Minibinder design against an Actinomyces TfoX N-terminal domain-containing protein

Target sequence: MATTARTAERLARLLGPGARTRPMMGEYVLYWRDRVVGGLYDERLLLKDVAAVREAAPDAPLEEPYPGARPLRRLPLPDDEHSAGALVELLEAAWDQVPPPQRRCGKRDRGPRWSR

Starting binder: SYKEEFNRAKRRLFSMLRHSPGLGRIREEFSRDLRAFKEENYVFDESESDEEAERRTYAKFMAFFERYLARALQ

Modelled complex:
């Protein structure tokens, strides 16, 4: 169960400069304009099940990225400019329905640092 | 090569958690703990290449999966 770097690179290339993938545990997290919108898991494109995604793809199956995880919506991987453009429009609609990168804490907790 | 070792451990653990009815509690704990682990360890979204980020985090994720694999084999 894994996603190749080739699949992730192709997806990011088709979606354009707003998209970024980052490796995680042999799979990839998908960012759109710096927000996590889903990922690639076992070669599947899975998106967070926000209202825009449910409305655009009501028949897309819900699938777990990992055993026991919150299910996500599986959409076809785009394979040309037309399908990529449709996905970009969906990601734009979903963008303000996913949380921004979280760094907010009411108290200042220093915790261990992972990088320098 | 480290990716191959990691993916082999992951496939074994995921197969056990997905197909073994006696592991429901471990499956729920795994999913909860993995989410927390990702939040604590996946904040590397600048200055690193994808390969650098993956290599730096590999050992932590491998140890996490091996711990759960050991529990599932119990």
């Amino acid at each position: 169960m894994a996603t190749t770097a080739r699949t992730a690179e192709r997806l990011a290339r088709l979606l354009g400069p707003g998209a970024r993938t980052r490796p995680m545990m042999g799979e990839y997290v998908l960012y759109w304009r710096d927000r996590v919108v889903g990922g690639l898991y076992d070669e599947r494109l899975l998106l967070k099940d926000v209202a825009a995604v449910r409305e655009a793809a009501p028949d897309a199956p819900l699938e777990e990225p990992y055993p026991g995880a919150r299910p996500l919506r599986r959409l076809p991987l785009p394979d040309d400019e037309h399908s990529a453009g449709a996905l970009v429009e969906l990601l734009e609609a979903a963008w303000d329905q996913v949380p921004p990168p979280q760094r907010r804490c009411g108290k200042r907790d220093r915790g261990p640092r992972w990088s320098r | 090569s480290y990716k191959e070792e990691f993916n082999r451990a992951k496939r074994r653990l995921f197969s056990m958690l997905r197909h073994s009815p006696g592991l429901g509690r471990i499956r729920e704990e795994f999913s909860r703990d993995l989410r927390a682990f990702k939040e604590e360890n996946y904040v590397f979204d600048e200055s690193e290449s994808d390969e650098e980020a993956e290599r730096r985090t590999y050992a932590k994720f491998m140890a996490f999966f091996e711990r759960y694999l050991a529990r599932a084999l119990q």

Nothing here has been measured: all structures and effects on binding are computed predictions.

The first design puts leucine in place of Phe14, threonine in place of Ser31 and glutamine in place of Asp45. The model suggests that this leaves affinity far lower, with no reliable binding pose. In the starting binder, Phe14 on helix 1 rests against target Met1, Tyr66 and Pro67, Ser31 on helix 2 hydrogen-bonds to the backbone of target Gly68, and loop residue Asp45 only grazes target Arg22. Losing the aromatic ring is a plausible cause, but the mutations cannot be separated. The starting binder remains the current lead.

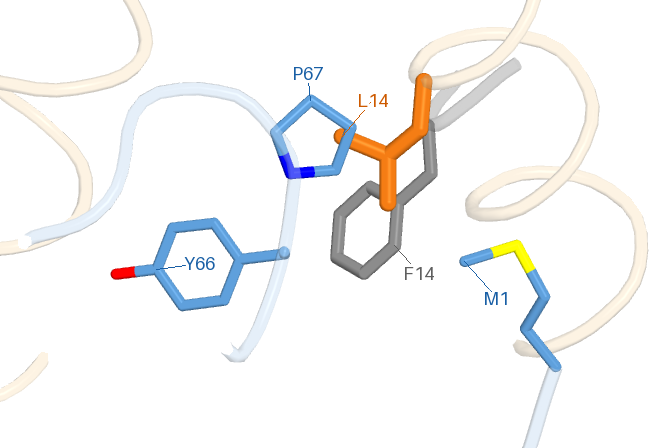
Leucine in place of Phe14 near target Met1, Tyr66 and Pro67, with the old side chain gray, the new one orange and target residues blue. Here and below, any dashes link polar atoms that lie close in one sampled model; the text goes by what most predictions agree on, which may be fewer bonds.

With alanine in place of Ser31, the binder is predicted to bind better, and this design becomes the current lead. Alanine gives up the hydrogen bond but still packs against target Gly68, while binder Arg27 loses its salt bridge to target Glu64. A small nonpolar group may suit this close approach to the target's loop better than a hydroxyl does.

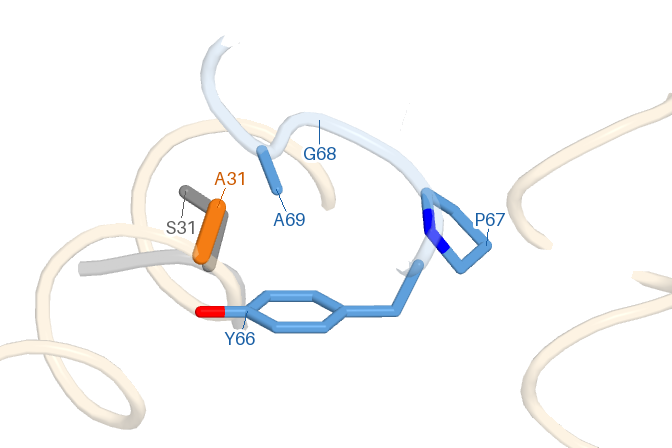
Alanine in place of Ser31, beside target residues Tyr66 through Ala69.

Isoleucine in place of Leu17, on helix 1, compromises predicted affinity and is dropped. Both side chains lie against target Pro67, so the contacts do not explain the loss. Isoleucine's branch near the backbone may fit the helix less well.

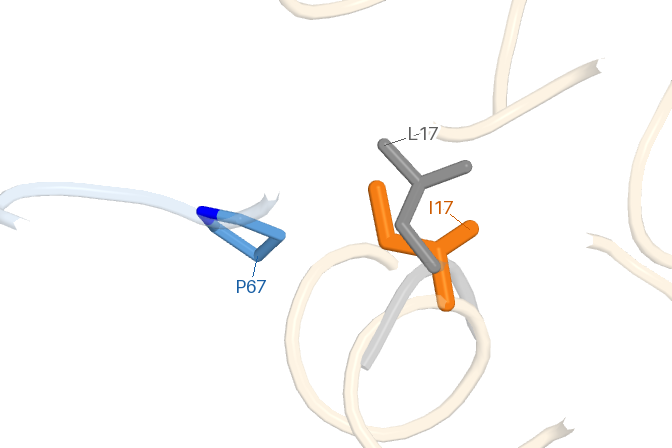
Isoleucine in place of Leu17, with target Pro67.

Carrying glutamine in place of Arg35, on helix 2, the binder is expected to bind much like the current lead. Arginine only brushes target Tyr66, whereas glutamine hydrogen-bonds to it, and binder Tyr42 gains contact with target Pro23. These additions bring no clear benefit, and the lead stands.

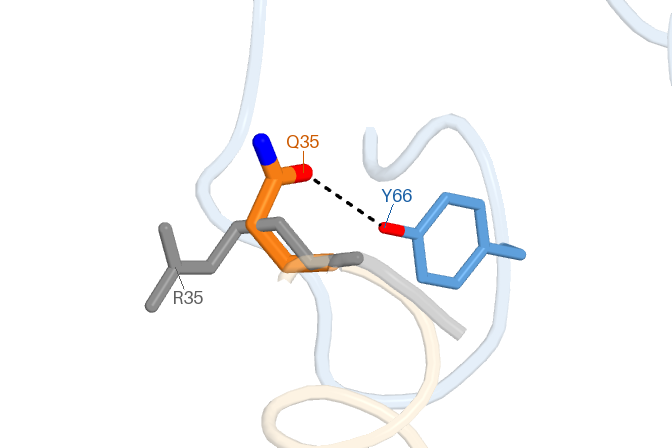
Glutamine in place of Arg35, with target Tyr66.

The mutant with alanine in place of Lys38, leucine in place of Phe44 and threonine in place of Ala53 should bind more avidly, by the prediction, and takes over as the current lead. Position 38, on helix 2, trades target Met24 for Trp114. The other positions had no lasting target contact, but now Leu44 in the loop meets target Arg22 and Tyr31, and Thr53 on helix 3 meets target Pro23. Binder Arg27 also regains its salt bridge. Broader packing on the target's strands may explain the gain, though no single mutation can be credited.

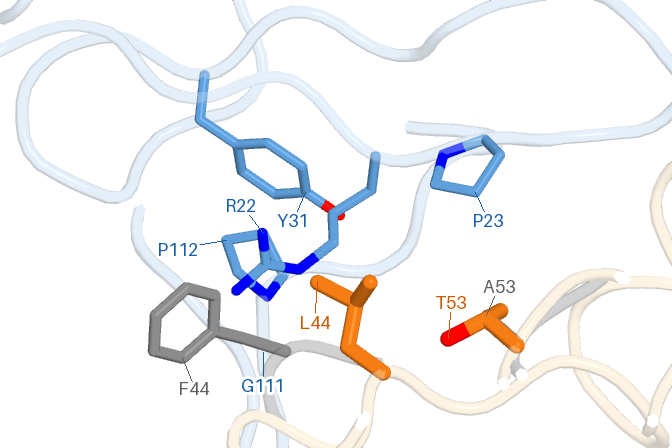
Leucine in place of Phe44 and threonine in place of Ala53 near target Arg22, Pro23 and Tyr31, with the old binder laid onto the new pose.

Aspartate in place of Leu17 greatly destabilizes the modelled complex and is discarded. Leucine covered target Pro67, while the mutant has no dependable pose. A charge is probably costly against proline's nonpolar ring, and the isoleucine result suggests that shape matters here too.

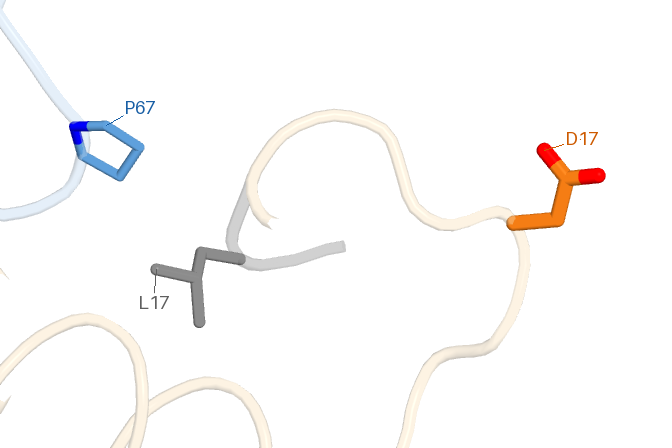
Aspartate in place of Leu17 by target Pro67, with the variant laid onto the earlier design's pose.

The next design has glutamate in place of Tyr2, glutamate in place of Arg27 and aspartate in place of Glu46. The model suggests lower affinity, so the lead is kept. Position 2 stays off the target, and position 46, in the loop, keeps its salt bridge to target Arg20. Position 27, on helix 2, still lies against target Pro67 and Gly68 but loses its pairing with Glu64. Putting an acid near that target glutamate may outweigh the new contacts that binder Tyr42, Val43 and Glu48 make with target Arg22.

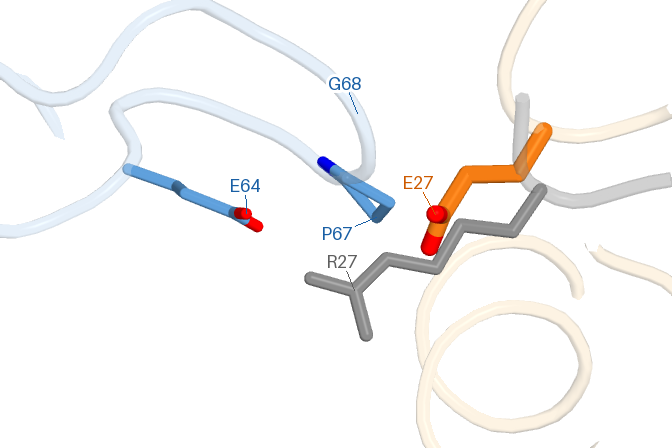
Glutamate in place of Arg27, with target Glu64, Pro67 and Gly68.

Aspartate in place of Asn7, valine in place of Ala38 and alanine in place of Phe61 together make the binder bind no differently in the prediction, and none is kept. Position 7, on helix 1, still skims target Met1 and Ala2, position 38 moves from target Trp114 to Met24, and position 61, on helix 3, still touches target Met25. Binder Phe37 and Tyr42 also close in on Met25, perhaps making up for the missing ring, while Leu44 and Thr53 lose contact with target Arg22 and Pro23, respectively.

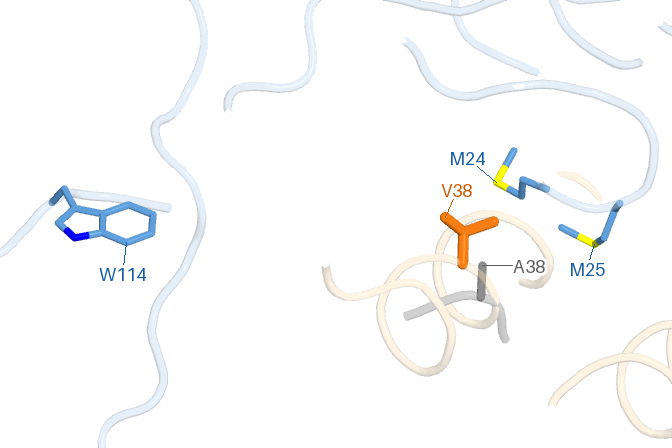
Valine in place of Ala38, with target Met24, Met25 and Trp114.

Valine in place of Lys10, on helix 1, severely compromises predicted affinity and is not carried forward. Lysine hydrogen-bonds to the backbone of target Met1 and Met25, packs against Met1 and forms a salt bridge with target Glu27. Valine, short and uncharged, keeps none of this, and the binder shifts on the target. The lysine appears to be an anchor.

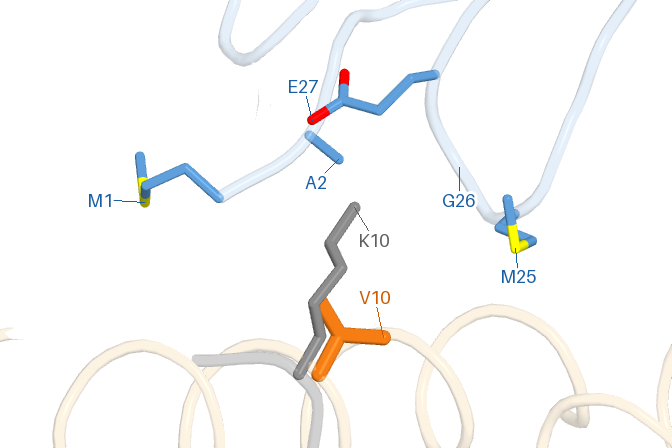
Valine in place of Lys10, with target Met1, Ala2, Met25, Gly26 and Glu27.

Carrying only aspartate in place of Glu46, the binder is predicted to bind better and becomes the current lead. The salt bridge to target Arg20 persists, and binder Tyr42 and Val43 gain backbone hydrogen bonds to target Tyr31 and Arg22, respectively. The shorter acid may draw the loop against the target's strands, offsetting the loss of binder Arg27's salt bridge and Leu44's contact with target Arg22. The earlier setback involving this mutation therefore probably came from position 2 or 27.

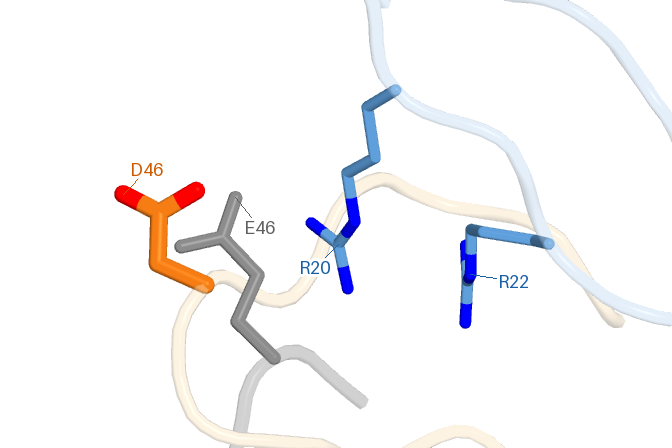
Aspartate in place of Glu46, with target Arg20 and Arg22.

The mutant with glutamine in place of Arg35, leucine in place of Phe37 and asparagine in place of Tyr58 should, as modelled, bind more avidly, and it is the new lead. Glutamine removes a positive charge near target Arg70 and hydrogen-bonds to target Tyr66. Position 37, on helix 2, stays clear of the target, and Asn58 on helix 3 just reaches target Met25 and Gly26. Binder Asn41 gains a backbone hydrogen bond to target Arg22, while Tyr42 moves from target Pro23 onto Val29 and Val36. Glutamine alone made no clear difference earlier, so the gain may depend on its partners or on the intervening mutations.

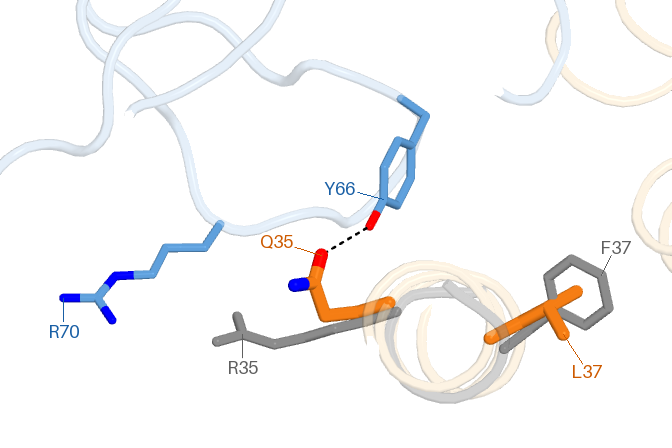
Glutamine in place of Arg35 and leucine in place of Phe37, with target Tyr66 and Arg70.

Glutamine in place of Asn7 leaves the modelled complex about as stable as before, and the lead is unchanged. Asparagine grazes target Ala2, and the longer amide also reaches target Met1 and Gly26, apparently too lightly to matter.

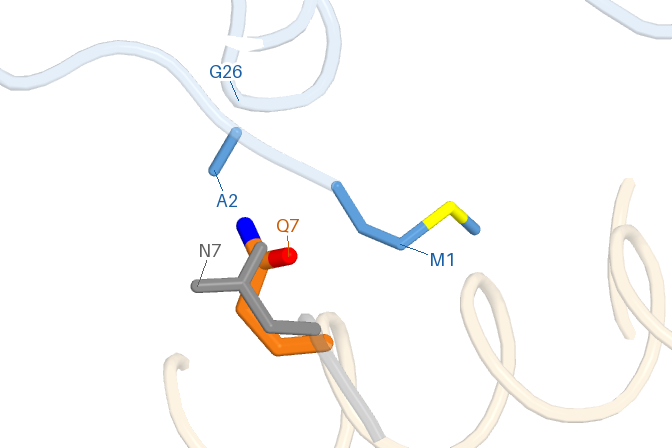
Glutamine in place of Asn7, with target Met1, Ala2 and Gly26.

The model suggests that phenylalanine in place of Gln35 lowers affinity, so glutamine stays. The ring cannot keep the hydrogen bond to target Tyr66 and makes only glancing contact with it and target Arg113. Binder Tyr42 slips from target Val29 and Val36 back to Pro23, and Asn41 loses its backbone bond. This rearrangement may matter as much as the local change.

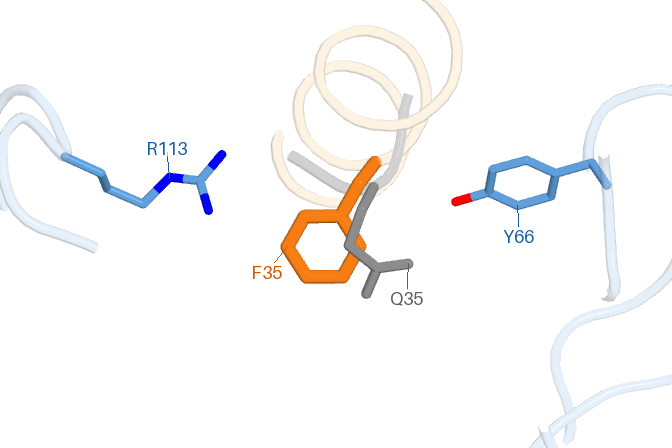
Phenylalanine in place of Gln35, with target Tyr66 and Arg113.

Lysine in place of Arg27, leucine in place of Asn41 and glutamate in place of Tyr42 make the predicted binding far worse, and all are dropped. Position 27 leaves target Pro67 and Gly68, and binder Leu17 and Arg18 also come away from Pro67. Position 41, at the end of helix 2, merely brushes target Met24, and positions 41 to 43 lose their backbone bonds to target Arg22. Glu42 keeps most of the tyrosine's packing but not target Pro101. Both ends of the interface seem to loosen.

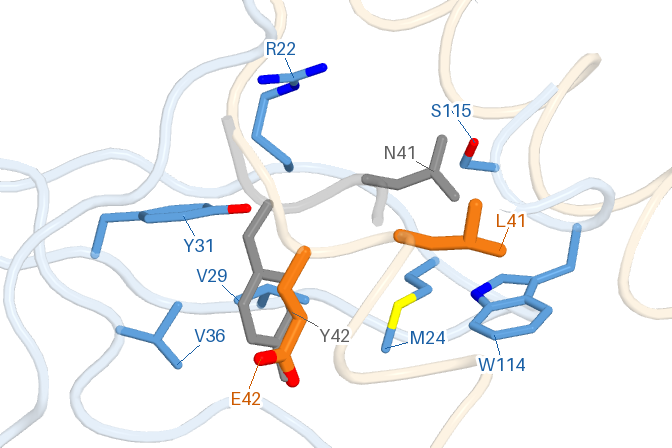
Glutamate in place of Tyr42 and leucine in place of Asn41, with target Arg22, Met24, Val29, Tyr31 and Val36.

Glutamate in place of Tyr42 on its own compromises predicted affinity, though less severely, and is not kept. It retains target Val29 and Val36 and the backbone bond to target Tyr31, but loses Met24 and Pro101. Neither it nor binder Asn41 still bonds to target Arg22. An acid is probably a poor substitute for a ring on this largely nonpolar patch.

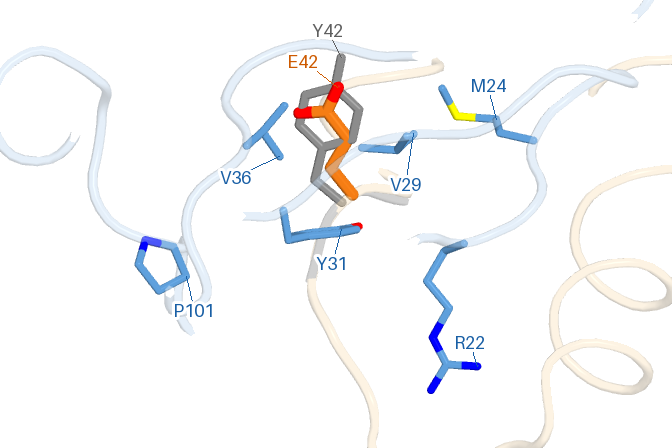
Glutamate in place of Tyr42, with target Arg22, Met24, Val29, Tyr31, Val36 and Pro101.

Carrying glutamine in place of Asn7, lysine in place of Arg27 and glutamate in place of Asp33, the binder is expected to bind like the current lead, which is retained. Gln7 again skims the target, position 33 on helix 2 makes no steady contact, and Lys27 packs against target Pro67 and Gly68 as arginine did. Since lysine is tolerated here, the extra loss in the earlier triple mutant may stem from Leu41 or from the combination.

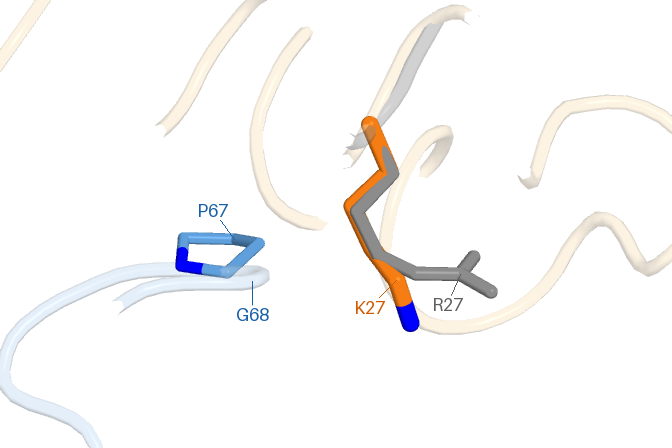
Lysine in place of Arg27, with target Pro67 and Gly68.

The best design carries Ala31, Gln35, Leu37, Ala38, Leu44, Asp46, Thr53 and Asn58. It is predicted to bind far better than the starting binder, with a confidently modelled interface.

Final binder: SYKEEFNRAKRRLFSMLRHSPGLGRIREEFARDLQALAEENYVLDDSESDEETERRTNAKFMAFFERYLARALQ

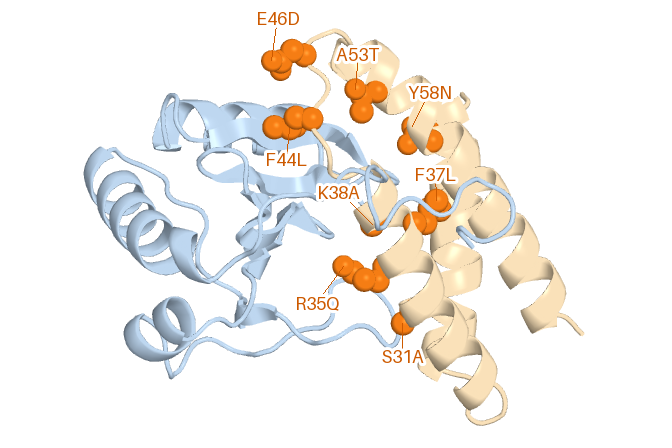
The final complex, with the target pale blue, the binder pale orange and side chains that differ from the start as orange spheres.

The predictions favor a binder with lysine at position 10 to engage target Glu27 and the nearby backbone, and nonpolar side chains at 6, 34, 61 and 65 around target Met25. Along the target's Tyr66 to Gly68 loop, they favor leucine at 17, alanine at 31, arginine or lysine at 27 and, less certainly, phenylalanine at 14 and glutamine at 35. On the target's strands, they favor tyrosine at 42 over Met24, Val29 and Val36, backbone hydrogen bonds from positions 41 to 43, and aspartate at 46 facing Arg20, with Leu44 and Thr53 packing alongside. The choices to avoid are valine at 10, isoleucine or aspartate at 17, phenylalanine at 35, glutamate at 42 and probably an acid at 27.